Side-chain replacements in a nanobody against a DUF2141 protein

The target is a DUF2141 domain-containing protein from Cytophagales, possibly one domain of a longer chain. The site is a largely polar stretch of beta strands and adjoining loops.

Target sequence: MLILLSALSLFVSGEEPVKPPKKANLQIEIQNVRTMNGDVYIALFNVKNAFPEGKPMEGKKLEATDKSVQATFSVEPGDYAVAVYHDENGNGKMDKRMFGIPKEPYGFSNNFRPTMSAPKFSDCRFSVGDSGKLISIKLN

Starting nanobody sequence: QVQLQESGGGLVQPGGSLRLSCAASGTDVSKIDMGWYRQAPGKERELVASINKKGVSLYAESVEGRFTISRDNVKNTLYLQMNSLKPEDTAMYYCRDLNTRSWGQGTQVTVSS

Computed backbone of the complex, before any changes:
């Protein structure tokens, strides 16, 4: 009885070390950067984040140095949505027009273009698998 | 000064294959991030395949499973193997050094019967 419990303890203590969560590369190319001023902000959301206006899972700021810029995120495989805007004047904010449409140059994953209201996560959702993914987002 | 020269484009039938090459000078292809872009008539250039300095390759959904990006560090050359070509793959193809943002001159790929 005691020996079996000790064997079970040894069996449990022989578990493999905890490994980091598997990560995959998500590369995002931003197209149609029209001015070489200010910064391009990329906001990455998962299903738990309030897309697009809540706190993103991760964000990146890129200098607007070329008509096409790119960034890479290291993410677990899963579903994501992306919002992008070009802060041409460097004020650090995305202003909105009627129905939550951005005032500054903007883009969303799937190149979704909202008309009457802000996009929903489901409008912009894409999947990243174990081998990673490359997506392109064109600013308006 | 980085210089990139594409070659290997041409006319091919649907279902055919081509191998594009991008000879680099002024940089070491093994130490940079590089990509292949294409531009179809009336469209923006789009990144279709990339390879980072660690050798990780990524593909746009439109070409995944058909195109393979690779490099030969001895020849200092980037490649794009394009299989199962479709008419919608018709475009000018450019290689790009993603770190310096340098472009090549482009090579035309035309997929037509």
């Amino acid at each position: 009885m005691l020996i079996l419990l000790s064997a079970l303890s040894l069996f449990v203590s022989g578990e493999e070390p905890v490994k980091p969560p598997k990560k995959a590369n998500l590369q995002i190319e931003i197209q149609n950067v029209r001015t070489m001023n200010g910064d391009v902000y990329i906001a990455l959301f998962n299903v738990k984040n309030a897309f697009p206006e809540g706190k993103p899972m991760e964000g990146k700021k890129l200098e607007a140095t070329d008509k096409s810029v790119q960034a890479t995120f290291s993410v677990e495989p899963g579903d994501y949505a992306v919002a992008v805007y070009h802060d041409e004047n460097g004020n650090g904010k995305m202003d909105k027009r009627m129905f939550g449409i951005p005032k500054e140059p903007y883009g969303f994953s799937n190149n979704f273009r909202p008309t009457m209201s802000a996009p929903k996560f489901s409008d912009c959702r894409f999947s990243v698998g174990d081998s990673g993914k490359l997506i392109s987002i064109k600013l308006n | 000064q980085v210089q990139l020269q594409e070659s290997g484009g041409g006319l091919v039938q649907p279902g055919g294959s081509l191998r594009l090459s991008c000879a680099a000078s002024g940089t070491d292809v093994s130490k940079i991030d590089m990509g292949w872009y294409r531009q179809a008539p009336g469209k923006e250039r789009e990144l279709v395949a990339s390879i980072n300095k660690k050798g990780v390759s990524l593909y746009a959904e439109s070409v995944e499973g058909r195109f393979t990006i690779s490099r030969d560090n001895v020849k200092n050359t980037l490649y794009l193997q394009m299989n199962s070509l479709k008419p919608e793959d018709t475009a000018m193809y450019y290689c790009r050094d993603l770190n310096t943002r340098s472009w090549g001159q482009g090579t035309q790929v035309t997929v037509s019967s």

Numbering runs sequentially along each chain, without an antibody scheme. No experiment stands behind these structures or binding outcomes; all are predictions.

At the start, the binder's CDR3 residue Arg96 forms a salt bridge with target Asp66 and a hydrogen bond to the backbone of target Ser68. In CDR2, Leu58 rests against target Asn25, Gly132 and Leu134, and Ser50 hydrogen-bonds to target Gln27. The framework meets target Glu29, Gln31, Leu134 and Lys138. Each round alters the best binder so far, called the current lead.

Round 1. The variant with proline in place of Ser57, methionine in place of Leu98 and asparagine in place of Arg101 is predicted to bind far more strongly than the start. In CDR3, Arg101 only grazes target Thr65 and Asp66, whereas the shorter asparagine hydrogen-bonds to Thr65. Met98, like leucine, lies against target Gln70, which gains hydrogen bonds from binder Tyr37 and Arg96. Pro57, in CDR2, makes no lasting contact. The credit cannot be divided, and all three replacements carry forward.

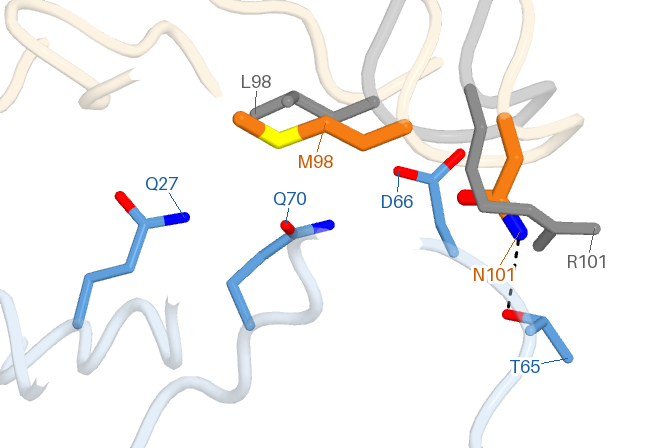
Met98 and Asn101 near target Thr65, Asp66 and Gln70, with old side chains gray, new ones orange and target residues blue. Here and below, any dashes link polar atoms that lie close in one sampled model; the text goes by what most predictions agree on, which may be fewer bonds.

Round 2. Phenylalanine in place of Asn101 is expected to make the binder far inferior to the current lead. The ring cannot supply the hydrogen bond to target Thr65, and no reliable binding arrangement emerges. A bulky hydrophobic group probably suits this polar loop poorly.

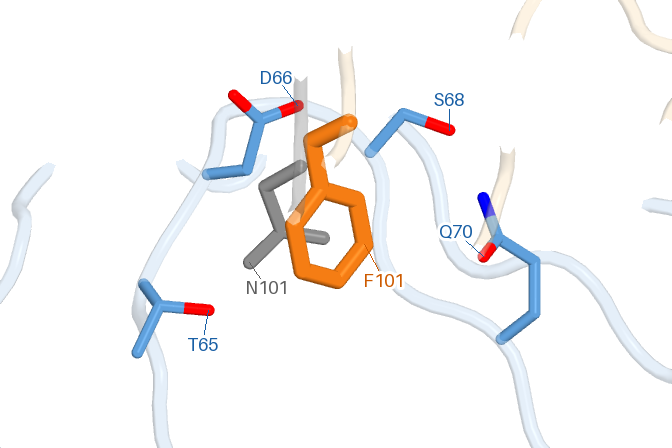
Phenylalanine in place of Asn101, near target Thr65 and Asp66.

Round 3. With aspartate in place of Gly55, predicted affinity falls. Neither residue steadily touches the target from this CDR2 position, so contacts do not explain the loss. The loop may need glycine's backbone freedom.

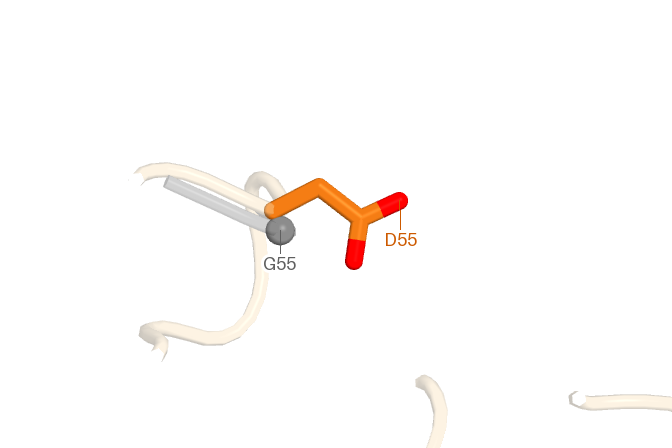
Aspartate in place of Gly55, with no target residue close enough to draw.

Round 4. Introduce phenylalanine in place of Leu58 and lysine in place of Arg96, and you get a steep decline in computed binding. Hydrophobicity and charge are conserved, yet the binder's placement becomes uncertain. Leucine's fit against target Leu134, arginine's bonding around target Asp66, or both may be disturbed.

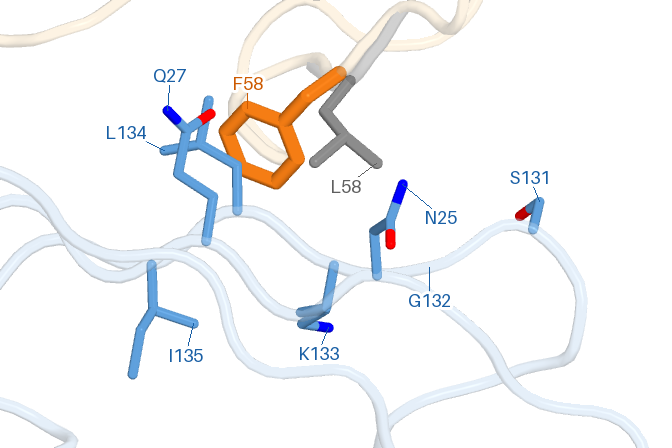
Phenylalanine in place of Leu58, overlaid on the lead's pose near target Asn25, Gly132 and Leu134.

Round 5. The variant with serine in place of Tyr59, isoleucine in place of Met98 and tryptophan in place of Asn101 is modelled as a much weaker binder, with no dependable pose. In the lead, these positions respectively skim target Leu134, press on Gln70 and bond to Thr65. The aromatic at 101 echoes round 2, though any of the replacements could contribute.

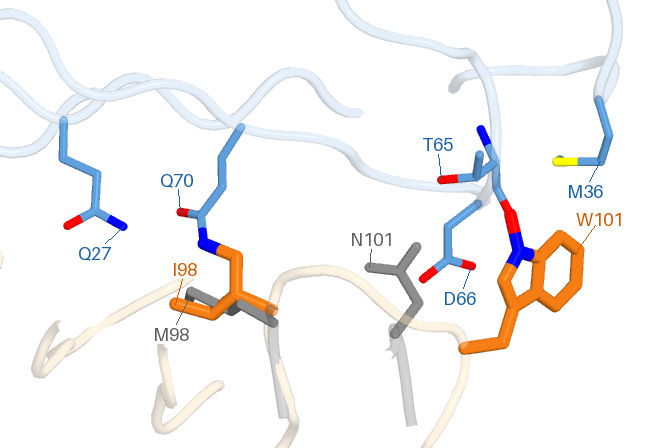
Trp101 and Ile98 replacements near target Thr65, Asp66 and Gln70.

Round 6. Serine in place of Asn52, aspartate in place of Tyr59 and leucine in place of Arg96 are predicted to leave the binder far inferior. No convincing complex forms. The two original CDR2 residues only brush the target, so suspicion falls on losing arginine's salt bridge, but this round cannot isolate it.

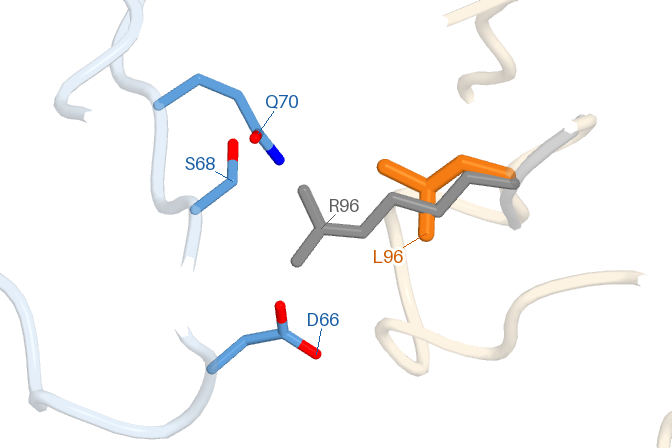
Leucine in place of Arg96, overlaid on the lead's pose near target Asp66, Ser68 and Gln70.

Round 7. With histidine in place of Val56 and asparagine in place of Arg96, computed affinity drops sharply. Val56, in CDR2, hardly reaches target Asn25, while Arg96 engages target Asp66, Ser68 and Gln70. A short, neutral asparagine probably cannot span these, although the variant's geometry is too uncertain to tell.

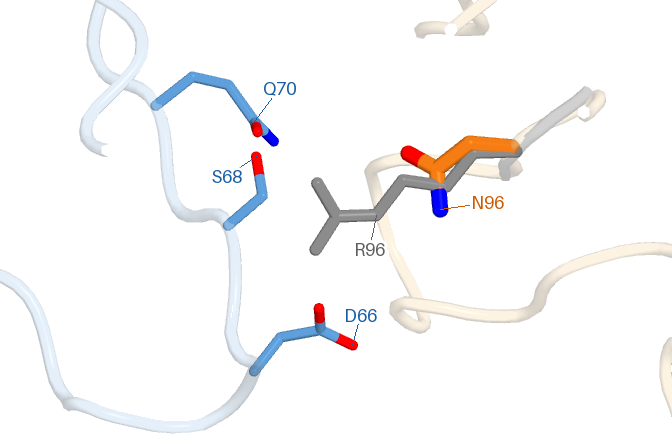
Asparagine in place of Arg96, overlaid on the lead's pose near target Asp66, Ser68 and Gln70.

Round 8. Put tyrosine in place of Leu58, and you get a large decline in predicted binding. Leucine nestles against target Asn25, Gly132 and Leu134, while the variant finds no settled position. A long, flat ring may not fit there.

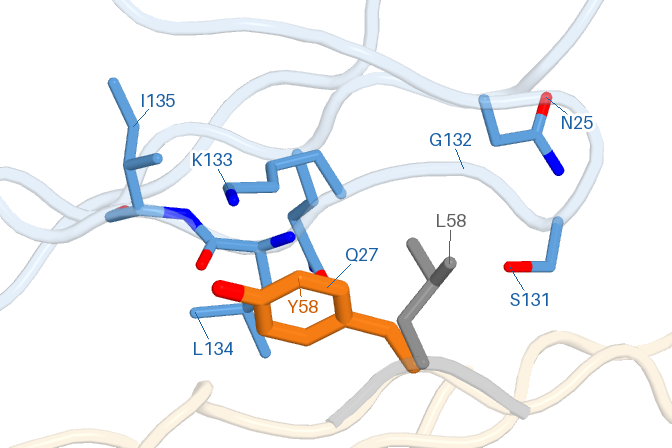
Tyrosine in place of Leu58, overlaid on the lead's pose near target Asn25, Gly132 and Leu134.

Round 9. The variant with threonine in place of Ser50, aspartate in place of Tyr59 and lysine in place of Arg96 is expected to bind much more weakly. Its contacts cannot be trusted. Threonine might crowd serine's hydrogen bond to target Gln27, aspartate adds charge near target Leu134, and lysine lacks arginine's broad bonding group.

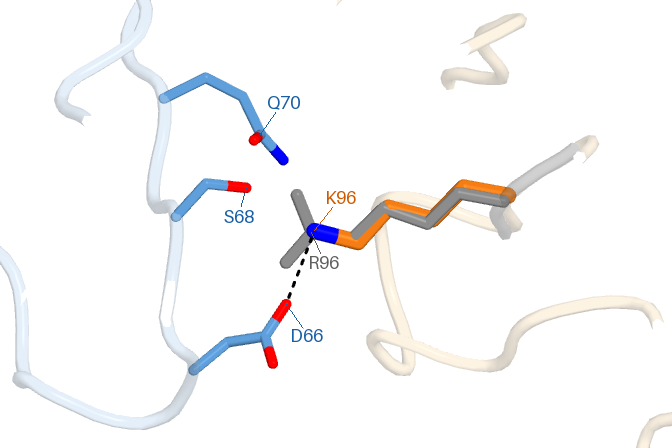
Lysine in place of Arg96, near target Asp66, Ser68 and Gln70.

Round 10. Histidine in place of Arg96 makes the modelled binder far inferior to the current lead. This replacement alone leaves the pose in doubt. Shorter and mostly uncharged, histidine probably cannot sustain the salt bridge to target Asp66 and the neighboring hydrogen bonds.

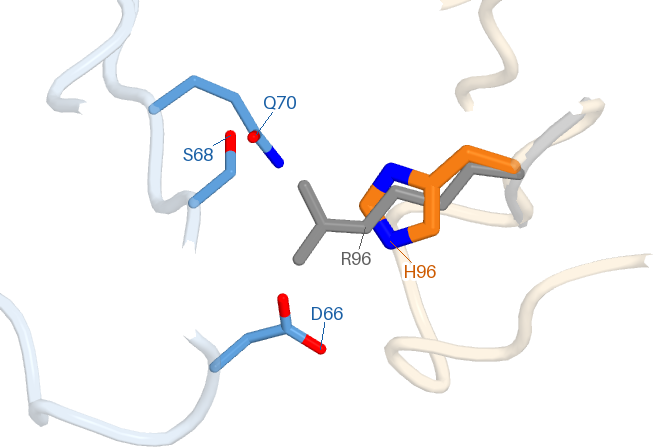
Histidine in place of Arg96, overlaid on the lead's pose near target Asp66, Ser68 and Gln70.

Round 11. With phenylalanine alone in place of Leu58, predicted affinity plunges. Leucine's packing around target Leu134 gives way to an unresolved interface. Since phenylalanine lacks tyrosine's hydroxyl, the ring itself is the likely problem here and in round 8.

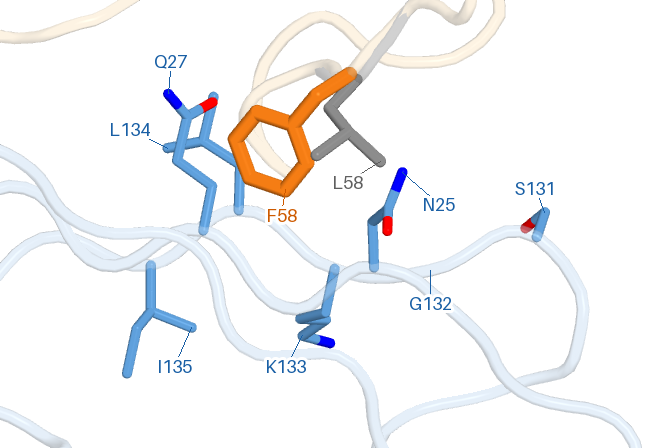
Phenylalanine in place of Leu58, overlaid on the lead's pose near target Asn25, Gly132 and Leu134.

Round 12. Introduce histidine in place of Ile32 in CDR1 and glycine in place of Asn99 in CDR3, and you get an improvement in computed binding. Neither position holds a target contact before or after, so the cause is unclear, perhaps a change in loop shape. Both replacements join the current lead.

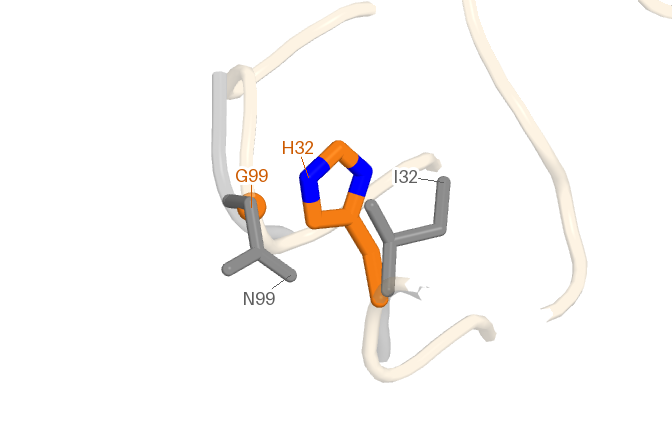
His32 and Gly99 replacements, with no target residue close enough to draw.

Round 13. The variant with leucine in place of Asn52 is predicted to be a stronger binder. Asparagine only grazes target Asn25, whereas leucine packs against it, and binder Lys54 gains a hydrogen bond to the same residue. Leucine may seat CDR2 more snugly, since even a polar residue offers surface to pack against. This becomes the current lead.

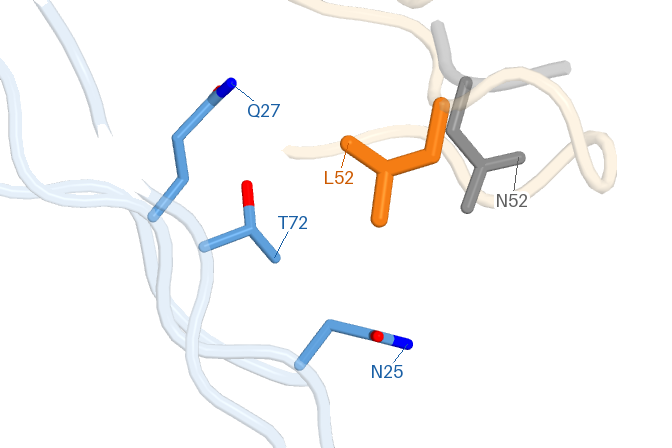
Leucine in place of Asn52, near target Asn25, Gln27 and Thr72.

Round 14. Serine in place of Leu58, leucine in place of Tyr59 and glutamate in place of Arg96 are expected to make the binder far inferior. No credible pose remains. Serine is probably too small to cover leucine's patch, which now includes target Lys133, and glutamate would repel target Asp66. Their separate effects are unknown.

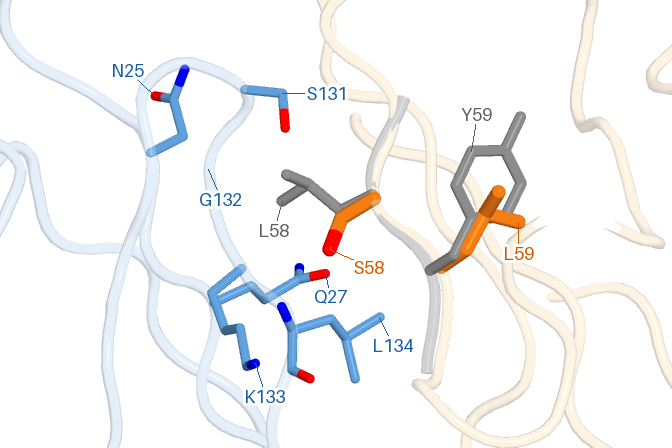
Ser58 and Leu59 replacements, overlaid on the lead's pose near target Asn25, Lys133 and Leu134.

Round 15. With asparagine in place of Leu52, glutamine in place of Pro57 and glutamine in place of Asn101, modelled affinity falls. Target Asn25 loses its packing with binder positions 52 and 58 and its bond to Lys54, consistent with undoing round 13. Position 57 still just skims target Ser131. Gln101 hydrogen-bonds to target Thr65, where the lead's Asn101 now leans on target Asp66, but that bond does not rescue the combination.

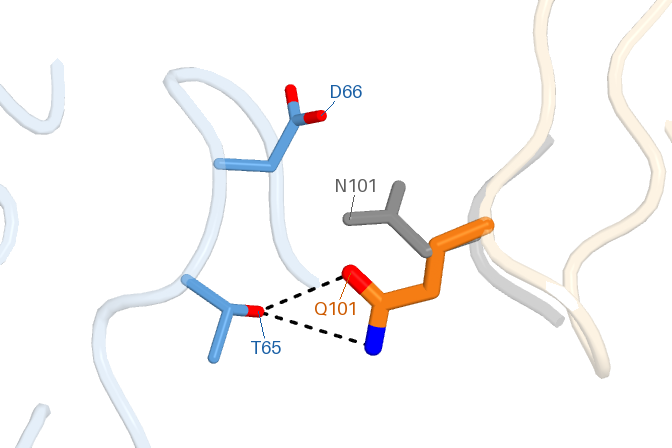
Glutamine in place of Asn101, near target Thr65 and Asp66.

Round 16. Put tryptophan in place of Tyr59, and you get no real shift in predicted binding. Either ring merely brushes target Leu134, suggesting that extra bulk at this edge adds little. Tyrosine stays.

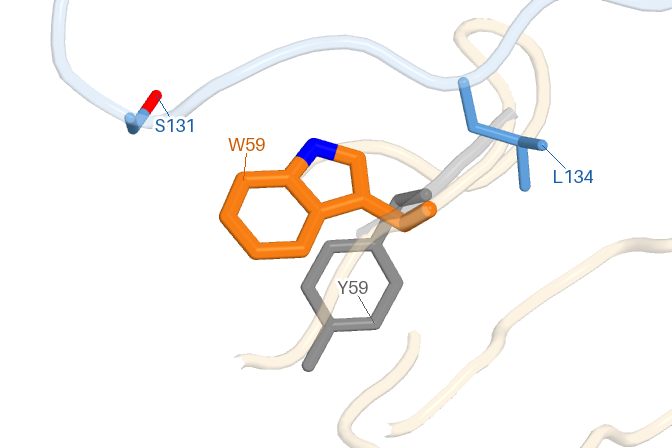
Tryptophan in place of Tyr59, near target Ser131 and Leu134.

Round 17. The variant with leucine in place of Met98 is about level with the current lead in computed binding. Both side chains lie against target Gln70. Binder Tyr37 loses its hydrogen bond to that residue, while Leu58 gains packing with target Gln27. Methionine stays, though it seems unlikely to be the main source of the gain in round 1.

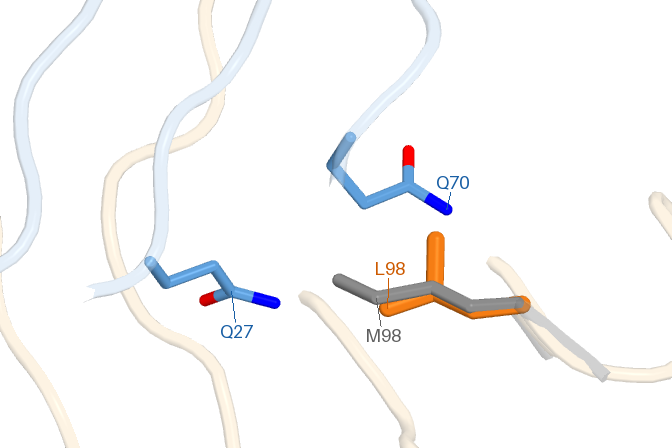
Leucine in place of Met98, near target Gln27 and Gln70.

Round 18. Leucine alone in place of Arg96 is predicted to make the binder inferior to the current lead. The complex persists, but arginine's salt bridge and hydrogen bonds give way to a faint touch on target Gln70, and binder Asn101 stops packing against target Asp66. New packing of binder Tyr37 against target Glu29 and Ser68 apparently cannot compensate.

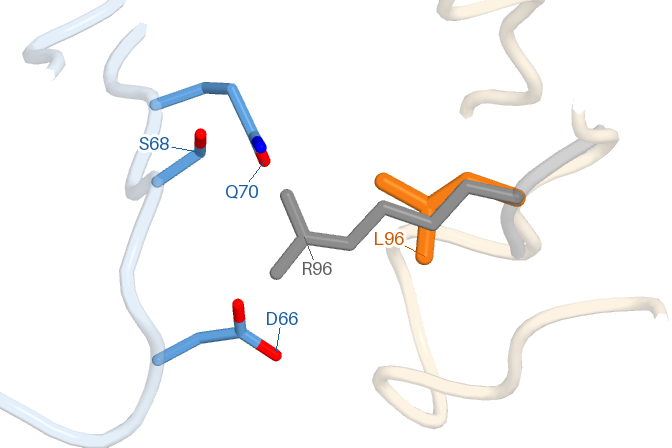
Leucine in place of Arg96, near target Asp66, Ser68 and Gln70.

The best design overall is that of round 13, carrying His32, Leu52, Pro57, Met98, Gly99 and Asn101. It has a confidently modelled interface and is predicted to bind far better than the start.

Final sequence: QVQLQESGGGLVQPGGSLRLSCAASGTDVSKHDMGWYRQAPGKERELVASILKKGVPLYAESVEGRFTISRDNVKNTLYLQMNSLKPEDTAMYYCRDMGTNSWGQGTQVTVSS

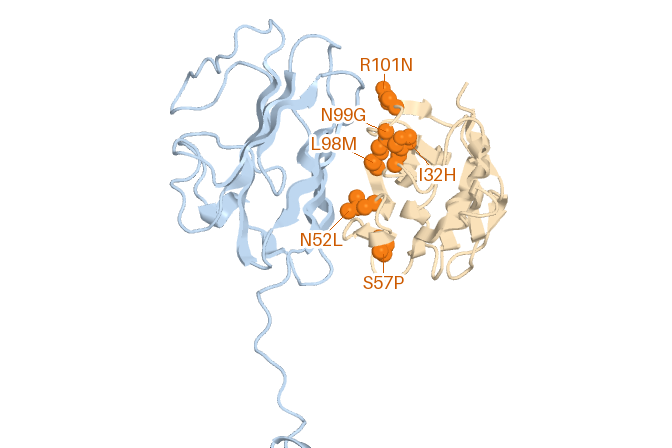
The final complex, with the target pale blue, the binder pale orange and side chains that differ from the start as orange spheres.

Against this target, the predictions favor a binder anchored by Arg96 and Leu58. Arginine offers the reach, charge and hydrogen bonding that seem to suit target Asp66, Ser68 and Gln70, and every variant without it fares worse. Leucine supplies a medium-sized aliphatic shape for the patch around target Gly132 and Leu134.

Around these anchors, they favor leucine at binder position 52 against target Asn25, methionine or leucine at 98 against target Gln70, and a small polar asparagine at 101 beside target Thr65 and Asp66. Binder Tyr37, Ser50, Leu47, Lys54 and Trp103 add hydrogen bonds, though none is tested alone. His32 and Gly99 help as a pair without steady contact, and position 59 accepts tyrosine or tryptophan. The predictions argue against aromatic rings at 58 or 101, aspartate at 55, and giving up Arg96.